# Binding a positively charged, threonine-lined site on an Ada metal-binding domain

## The site and the starting design

The target is the Ada DNA repair metal-binding domain-containing protein from Bacillaceae. In Ada proteins, this kind of domain holds a zinc ion through cysteines.

Target sequence: MSVPSAYWTAIVDNDSAYDDKFFYGVRTTGVFCRPSCKSRVPKKENIRIFKDGRLAQAAKYRPCKRCNPDRQ

The site poses two chemical problems at once. Its rim is rich in positive charge, from Arg27, Arg40, Lys43, Arg62 and Arg66. Between these lie small, mostly uncharged residues, Thr28, Thr29, Val31 and Ser39, which offer little for a side chain to grip. A binder has to answer the charges and also fit closely against the small residues.

The starting design is a 79-residue minibinder that lays helix 1, helix 2 and the start of helix 3 against this surface.

Starting binder sequence: QNRNAYSRAEREIDDAFDRLVERMRRVIERGRGRARRRAERLKDRLADAYMDQDEDLARIIREARRVFEEIVEEFEAEQ

A model of the two together, with the target as the first chain:
């Protein structure tokens, strides 16, 4: 599924205004993040959007230790 | 600033990372012994460096590739 243009821009810009809108998983690293995460932005093709962090964990992505997307 | 030159260097790093991780993934999926465990640990360390935007990431990827070639030899010996 393609990444919506606004979401991609939010990831690139570390835009915290979108932290309550989506999470993104990185297929290569196996980690999911908030849009505002300062981690290196991977190639767009390696990004998967999740509406809910629980869906990301069910898909076997682990929460990023830098932005703590699991709210803990 | 020369945005195009910077972006090309970043793309080359991303491509090298992706290619190496894909190779590691195959060993992790198909391996059963020490080679699998070594590949898993190497991939985790490489992913952390990538996410941290390490200033020496190109060198780290090259070093990881060298170690990975040793892992591949071990993997093939296990087959």
């Amino acid at each position: 599924m393609s990444v919506p243009s606004a979401y991609w821009t939010a990831i690139v810009d570390n835009d915290s205004a979108y932290d309550d809108k989506f999470f993104y998983g990185v297929r290569t690293t196996g980690v999911f993040c908030r849009p505002s995460c300062k981690s290196r932005v991977p190639k767009k093709e390696n990004i998967r959007i999740f509406k809910d962090g629980r869906l990301a964990q069910a898909a076997k992505y682990r929460p990023c230790k830098r932005c703590n997307p699991d709210r803990q | 600033q020369n945005r195009n030159a910077y972006s090309r260097a970043e793309r080359e790093i991303d491509d090298a990372f992706d290619r190496l991780v894909e190779r590691m993934r195959r060993v992790i999926e198909r391996g059963r012994g020490r080679a699998r465990r070594r590949a898993e640990r190497l991939k985790d360390r490489l992913a952390d460096a990538y996410m941290d935007q390490d200033e020496d990431l190109a060198r780290i990827i090259r070093e990881a590739r060298r170690v990975f070639e040793e892992i591949v030899e071990e993997f093939e010996a296990e087959q």

On helix 1, the binder's Asp14, Asp15 and Asp18 face the target's Arg40 and Lys43, and Phe17 rests on Thr29. On helix 2, Met51 covers Thr29, Val31 and Ser39, while Asp48 and Asp52 pair with Arg62 and Arg66. Every structure and binding effect described here is a computer prediction; none has been measured in the laboratory.

## The end of helix 2 and the turn into helix 3

The first mutant carries four edits: alanine in place of Met51, glutamate in place of Asp52, histidine in place of Gln53 and isoleucine in place of Leu57. Met51 covers Thr29, Val31 and Ser39; Asp52 forms a salt bridge with Arg66; Gln53, in the loop, hydrogen-bonds to the backbone of Lys38; Leu57 rests on Arg40. Predicted affinity falls sharply, and the model no longer places the binder reliably, so there are no new contacts to read. Alanine's small size may leave the surface under Met51 poorly filled, but the four edits cannot be separated. The starting design stays the best design so far.

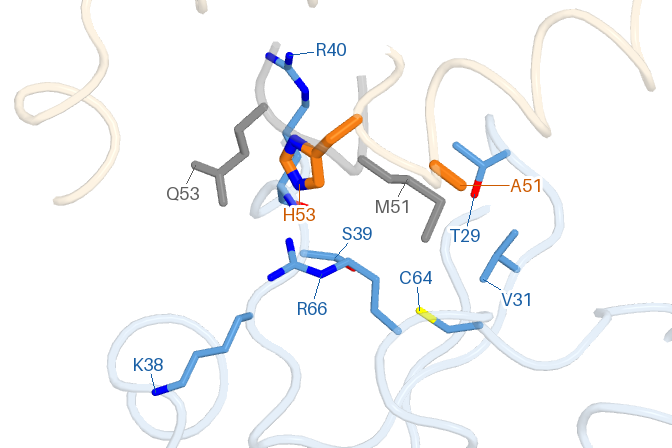
Alanine in place of Met51 and histidine in place of Gln53, near the target's Val31, Ser39 and Arg40, with old side chains gray, new ones orange and target residues blue. Here and below, any dashes link polar atoms that lie close in one sampled model; the discussion ignores those that don't recur across predictions.

## The far end of helix 1, at Arg27

The next mutant has isoleucine in place of the binder's Arg25, a helix 1 residue with no lasting contact to the target. It is a better predicted binder, and the edit is carried forward. Ile25 only grazes the target's Arg27, while the binder's Glu22 now forms a salt bridge with that arginine. A likely reason is that a positive charge has left a neighborhood that is already positive.

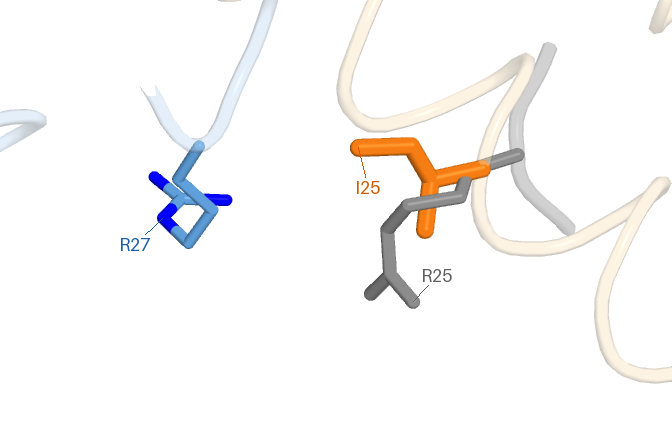
Isoleucine in place of the binder's Arg25, beside the target's Arg27.

Leucine in place of Ile25 tests the same spot, where isoleucine touches Arg27 lightly. The modelled interaction is essentially unchanged, and so is the light contact. The two side chains are alike in size and greasiness, which probably explains the tie. Isoleucine stays.

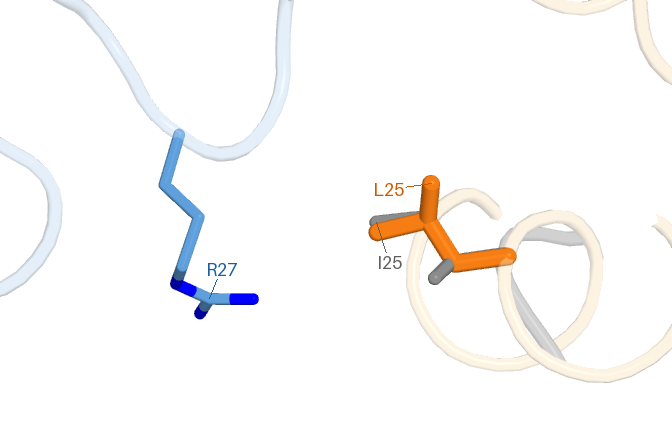
Leucine in place of Ile25, beside the target's Arg27.

## The threonine patch and the Arg40 side

Leucine in place of Phe17 changes the helix 1 residue that rests on Thr29. This mutant is far less likely to bind, by the model. Leu17 makes no lasting contact. The binder's Lys43 loses its hydrogen bond to the backbone of Thr28, and Met51 loses both its backbone pairing with Arg40 and its contact with Cys64. Some contacts appear elsewhere, including a salt bridge from Asp48 to Arg62, but they do not make up the loss. Leucine is smaller than phenylalanine and lacks its flat ring, which may be what the threonines need. Phe17 stays.

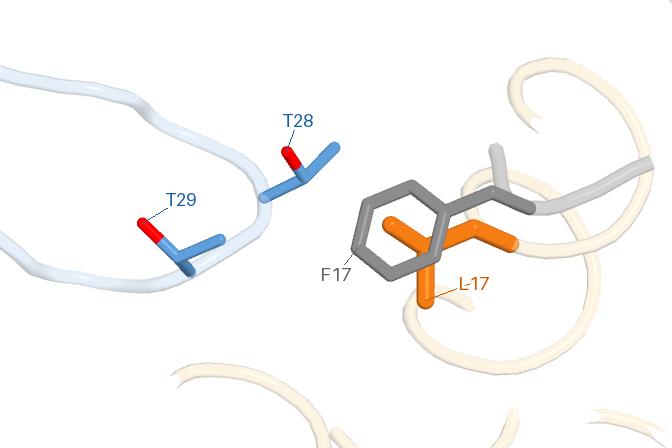
Leucine in place of Phe17, against the target's Thr28 and Thr29.

Another mutant combines glutamine in place of Glu22, aspartate in place of Gln53 and isoleucine in place of Leu57. Glu22 pairs with Arg27, Gln53 hydrogen-bonds to the backbone of Lys38 and lies on Arg40, and Leu57 touches Arg40 lightly. Together the edits are predicted to weaken binding. Asp53 gains a salt bridge with Arg40, and Asp48 gains one with Arg62, but Gln22 and Ile57 lose their contacts. Neutral glutamine cannot form a salt bridge with Arg27, a plausible part of the loss, though no edit is isolated. None is kept.

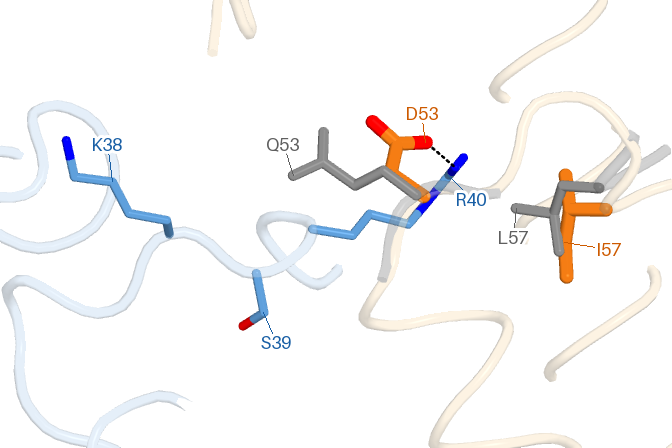
Aspartate in place of Gln53 and isoleucine in place of Leu57, near the target's Lys38, Ser39 and Arg40.

Histidine in place of Tyr50 alters a helix 2 residue that lies against Arg40. The result is a poorer predicted binder. His50 still lies against Arg40, and the binder's Tyr6 even gains contact with Arg40 and a hydrogen bond to the backbone of Val41. The contacts therefore do not explain the drop. Tyr50 stays.

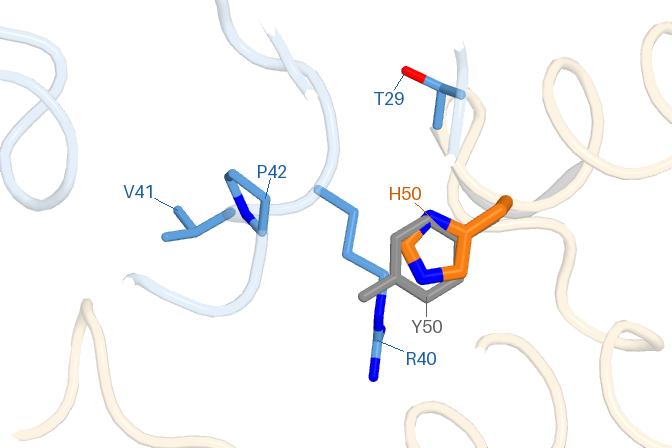
Histidine in place of Tyr50, near the target's Arg40, Val41 and Pro42.

The next mutant has lysine in place of Arg3, aspartate in place of Glu10 and glycine in place of Ala47. Arg3, in the leading loop, has no lasting contact; Glu10 hydrogen-bonds to Arg40 through its own backbone; Ala47, on helix 2, sits on Thr29. Predicted affinity drops by a large margin. Asp10 keeps its backbone bond and adds a salt bridge with Arg40, yet Gly47 only skims Thr29, and Met51 loses Val31 and Cys64. Glycine has no side chain to offer Thr29, which may contribute, but the edits arrive together. All three are dropped.

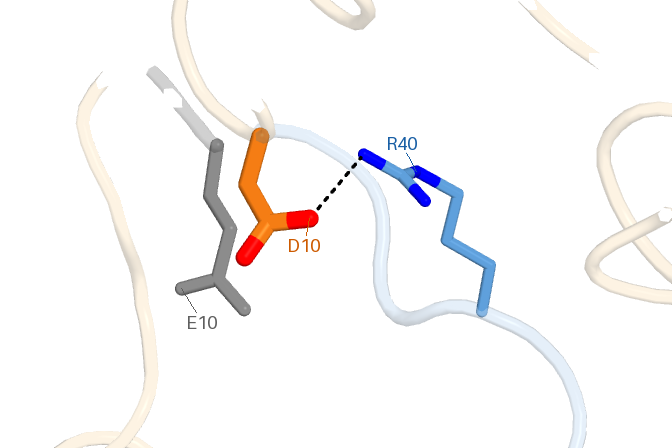
Aspartate in place of Glu10, beside the target's Arg40.

Four edits come next: glutamine in place of Asn2, glutamate in place of the binder's Lys43, phenylalanine in place of Tyr50 and tryptophan in place of Leu57. Asn2 brushes Val12, Lys43 hydrogen-bonds to the backbone of Thr28, and Tyr50 and Leu57 meet Arg40, the latter only lightly. The modelled interaction becomes much weaker, with no dependable placement of the binder. Nothing here shows which edit is responsible, and the best design so far is unchanged.

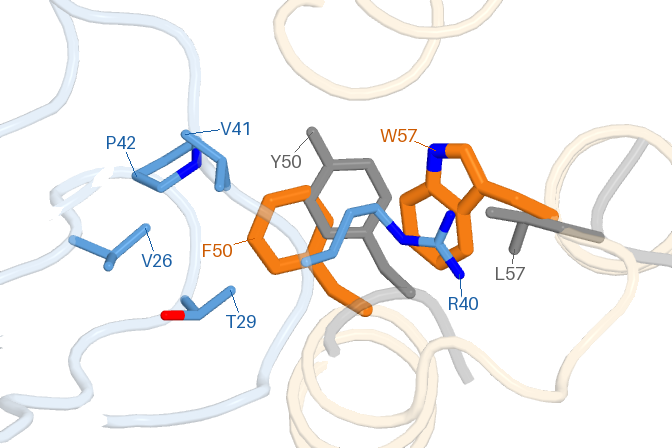
Phenylalanine in place of Tyr50 and tryptophan in place of Leu57, near the target's Thr29, Arg40 and Pro42.

## Helix 1 and helix 2 around Lys43 and Thr28

Histidine in place of Asp15 changes the helix 1 residue that forms a salt bridge with the target's Lys43. The edit is predicted to weaken binding. His15 makes only slight contact with Lys43, probably because it lacks the negative charge that the lysine pairs with. Asp15 stays.

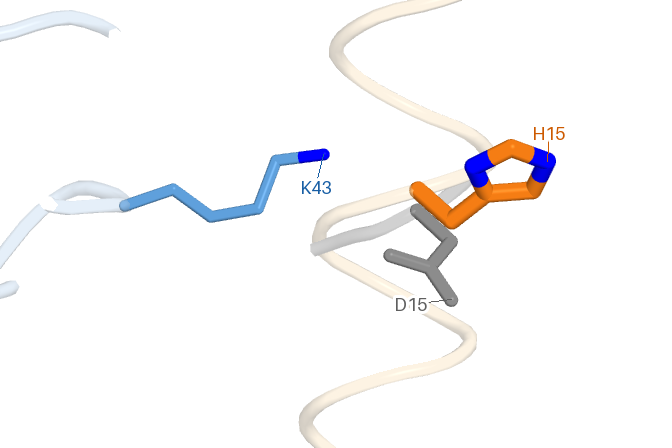
Histidine in place of Asp15, beside the target's Lys43.

Glutamate in place of Phe17 puts an acid where the ring rests on Thr29. By the model, this mutant is much less likely to bind, and its position on the target cannot be trusted. A charged, flexible side chain is probably a poor stand-in for an aromatic ring against the threonines. Phe17 stays again.

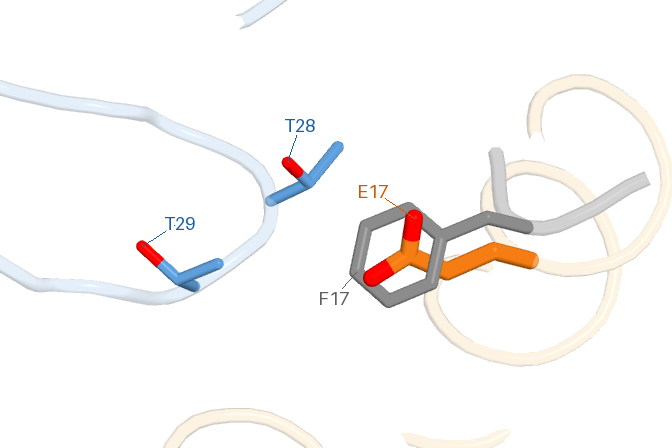
Glutamate in place of Phe17, against the target's Thr28 and Thr29.

Glutamate in place of the binder's Lys43 is now tried alone, at the helix 2 residue whose side chain hydrogen-bonds to the backbone of Thr28. Predicted binding weakens greatly. Glu43 merely grazes Thr28, and the whole binder shifts: Asp18 now pairs with Arg40, while Asp15 and Asp18 both lose the target's Lys43. The lost hydrogen bond is a likely cause. This edit alone is enough for a large fall, so the binder's Lys43 stays.

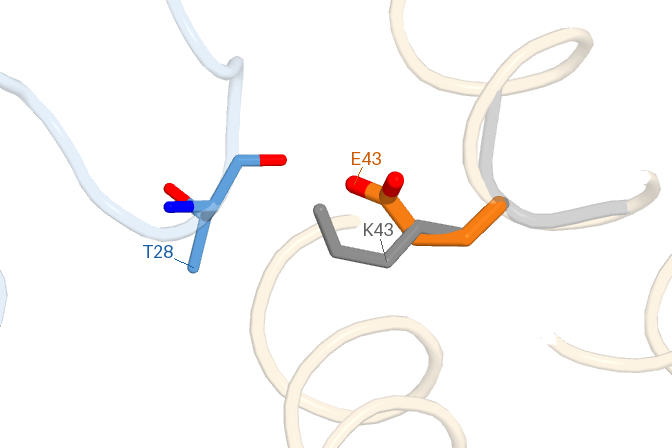
Glutamate in place of the binder's Lys43, near the target's Thr28, with the old binder laid onto the new pose.

## From the leading loop to Ser39 and Arg66

A four-edit mutant has asparagine in place of Gln1, arginine in place of Tyr6, aspartate in place of Glu22 and glutamine in place of Met51. Gln1 rests on Trp8, Tyr6 has no lasting contact, Glu22 pairs with Arg27, and Met51 covers Thr29, Val31, Ser39 and Cys64. Predicted affinity rises, and all four edits are carried forward. Asp22 keeps the salt bridge. Arg6 lies against Arg40 despite the like charge and hydrogen-bonds to the backbone of Val41, while Asn1 only brushes Val12. Gln51 gives up Thr29, Val31 and Cys64 but hydrogen-bonds to Ser39 and Arg66. Polar glutamine may suit these polar neighbors better than methionine, though its share of the gain is not isolated.

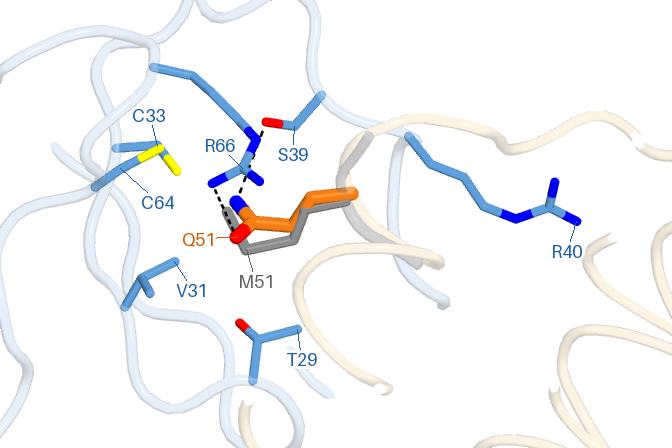
Glutamine in place of Met51, near the target's Val31, Ser39, Cys64 and Arg66.

The next mutant has leucine in place of Phe17, asparagine in place of Asp18 and leucine in place of Gln51. Phe17 now rests on Thr28, Asp18 forms a salt bridge with the target's Lys43 and hydrogen-bonds to Asn46, and Gln51 holds Ser39 and Arg66. This is a far poorer predicted binder, without a reliable pose. Losing the ring at position 17 may suffice, since leucine there alone already costs a great deal in an earlier background. The other two edits cannot be judged, and none is kept.

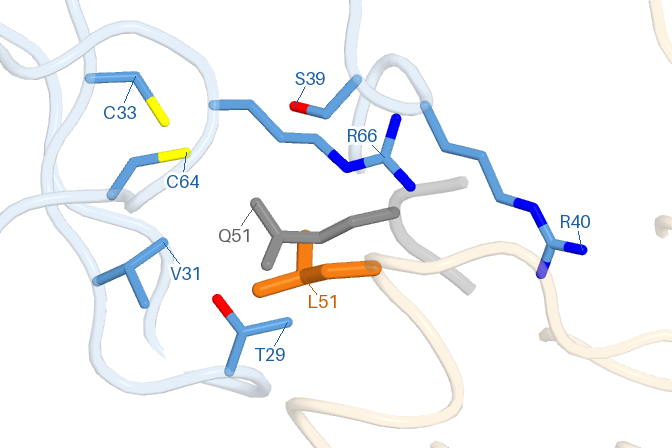
Leucine in place of Gln51, near the target's Val31, Ser39 and Arg66.

Three acids go at once in the following mutant: leucine replaces Asp18, alanine replaces Asp22 and serine replaces Asp48. They form salt bridges with the target's Lys43, Arg27 and Arg66 respectively. Predicted affinity collapses, and no trustworthy pose remains. Removing three negative charges from a positively charged site is a reasonable explanation, but it does not say which matters most. All three acids stay.

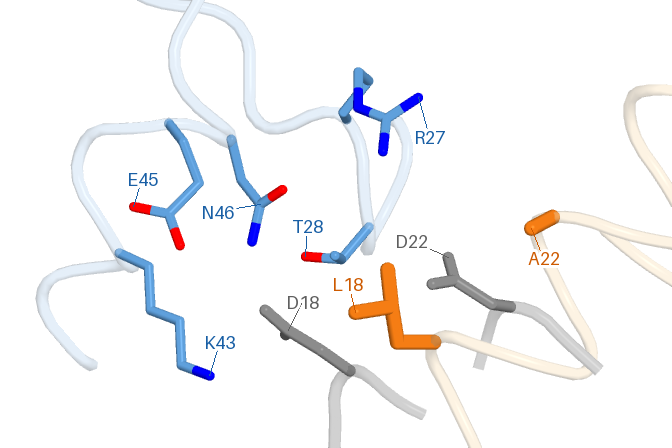
Leucine in place of Asp18 and alanine in place of Asp22, near the target's Arg27, Lys43 and Asn46.

## Helix 2 from Thr28 to Arg66

Another mutant carries histidine in place of the binder's Lys43, arginine in place of Asp44 and glycine in place of Gln53. Lys43 hydrogen-bonds to the backbone of Thr28, Asp44 forms a salt bridge with Arg62, and Gln53 bonds to the backbone of Lys38 and lies on Arg40. The model expects stronger binding, and the three edits are carried forward. His43 keeps the hydrogen bond to Thr28. Arg44 lies along Arg62 despite the like charge, Gly53 scarcely meets Arg40, and Arg6 loses its contact with Arg40. On balance contacts are lost, so they do not explain the gain.

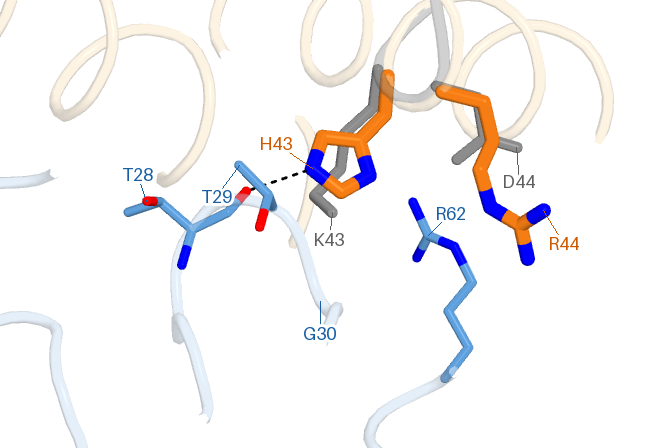
Histidine in place of the binder's Lys43 and arginine in place of Asp44, near the target's Thr28 and Arg62.

The next four edits are lysine in place of Glu10, lysine in place of Phe17, glutamate in place of Asp22 and arginine in place of Gln51. Glu10 bonds to Arg40 through its backbone, Phe17 covers Thr28 and Thr29, Asp22 pairs with Arg27, and Gln51 holds Ser39 and Arg66. Together they are predicted to weaken binding severely, and the pose is lost. Lysine cannot supply the ring that Phe17 lays on the threonines, a likely contributor, but the other edits remain untested alone. None is kept.

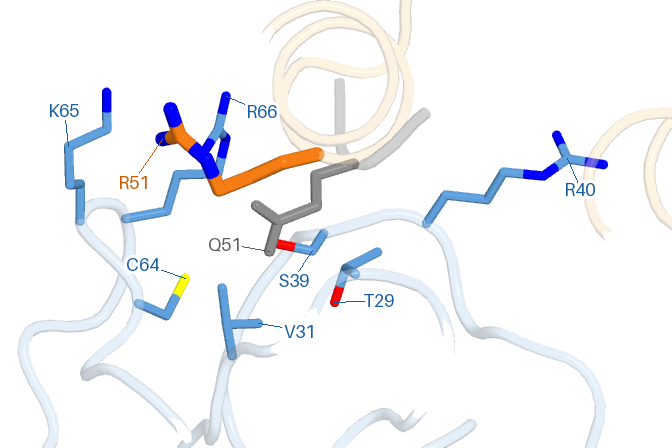
Arginine in place of Gln51, near the target's Ser39, Arg40 and Arg66, with the mutant laid onto the earlier design's pose.

Glutamate in place of Asp48 keeps the charge but lengthens the side chain. Asp48 forms a salt bridge with Arg66 and also hydrogen-bonds to it through its own backbone. Predicted affinity holds level. Glu48 keeps the backbone bond but not the salt bridge, which suggests that this one salt bridge adds little by itself. Asp48 stays.

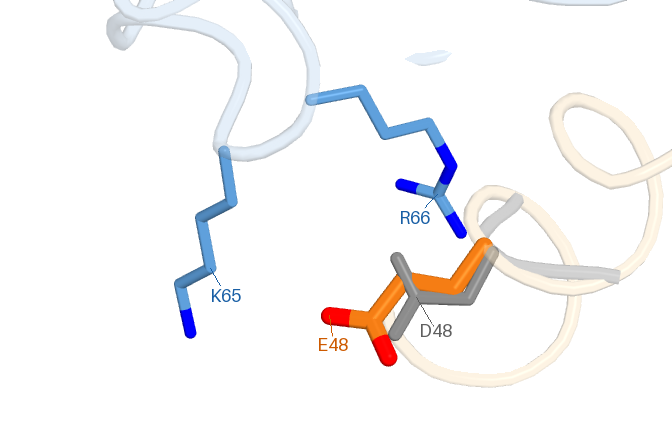
Glutamate in place of Asp48, near the target's Lys65 and Arg66.

## The best design overall

The best design overall is the mutant that brings in His43, Arg44 and Gly53, on top of the earlier Asn1, Arg6, Asp22, Ile25 and Gln51. It is predicted to bind far better than the starting design, in a confidently modelled pose.

Final binder sequence: NNRNARSRAEREIDDAFDRLVDRMIRVIERGRGRARRRAERLHRRLADAYQDGDEDLARIIREARRVFEEIVEEFEAEQ

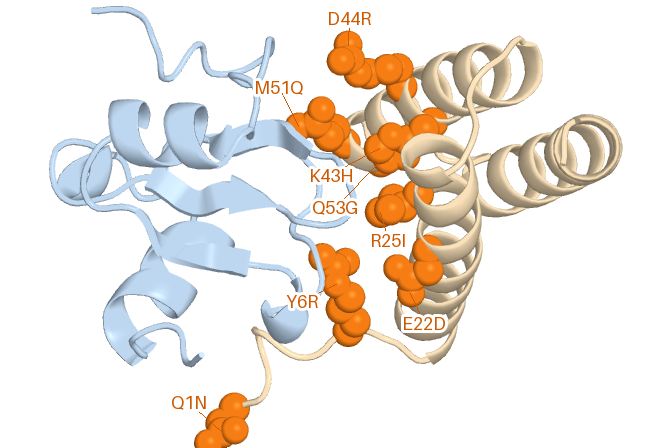
The whole final complex, with the target pale blue, the binder pale orange and the side chains that differ from the start shown as orange spheres.

## What this target wants from a binder

The predictions most clearly favor an aromatic ring at position 17, against Thr28 and Thr29. Leucine and glutamate each cause a large fall alone, and lysine appears only in a group that fails badly. Position 43 favors a side chain that can hydrogen-bond to the backbone of Thr28: lysine and histidine both do, while glutamate alone is very costly.

Around the rim, acids are favored. Asp15 suits the target's Lys43, and histidine there weakens predicted binding. Asp18 also faces that lysine, and position 22 pairs with Arg27 as either aspartate or glutamate; neutral replacements at both appear only in groups that do worse. At position 48, aspartate and glutamate are equivalent. Position 25 favors isoleucine or leucine over arginine.

Tyrosine is favored over histidine at position 50, for reasons the contacts do not show. Glutamine at position 51 reaches Ser39 and Arg66 and arrives with a gain, whereas alanine, leucine and arginine there appear only in failing groups. Ala47 is best left alone, on the weaker evidence of one grouped glycine edit.

The main things to avoid are losing the ring at position 17, losing the hydrogen bond to Thr28 and stripping several acids at once. Extra positive charge is not always penalized, since Arg6 and Arg44 both arrive in improved groups, but neither has been tested alone.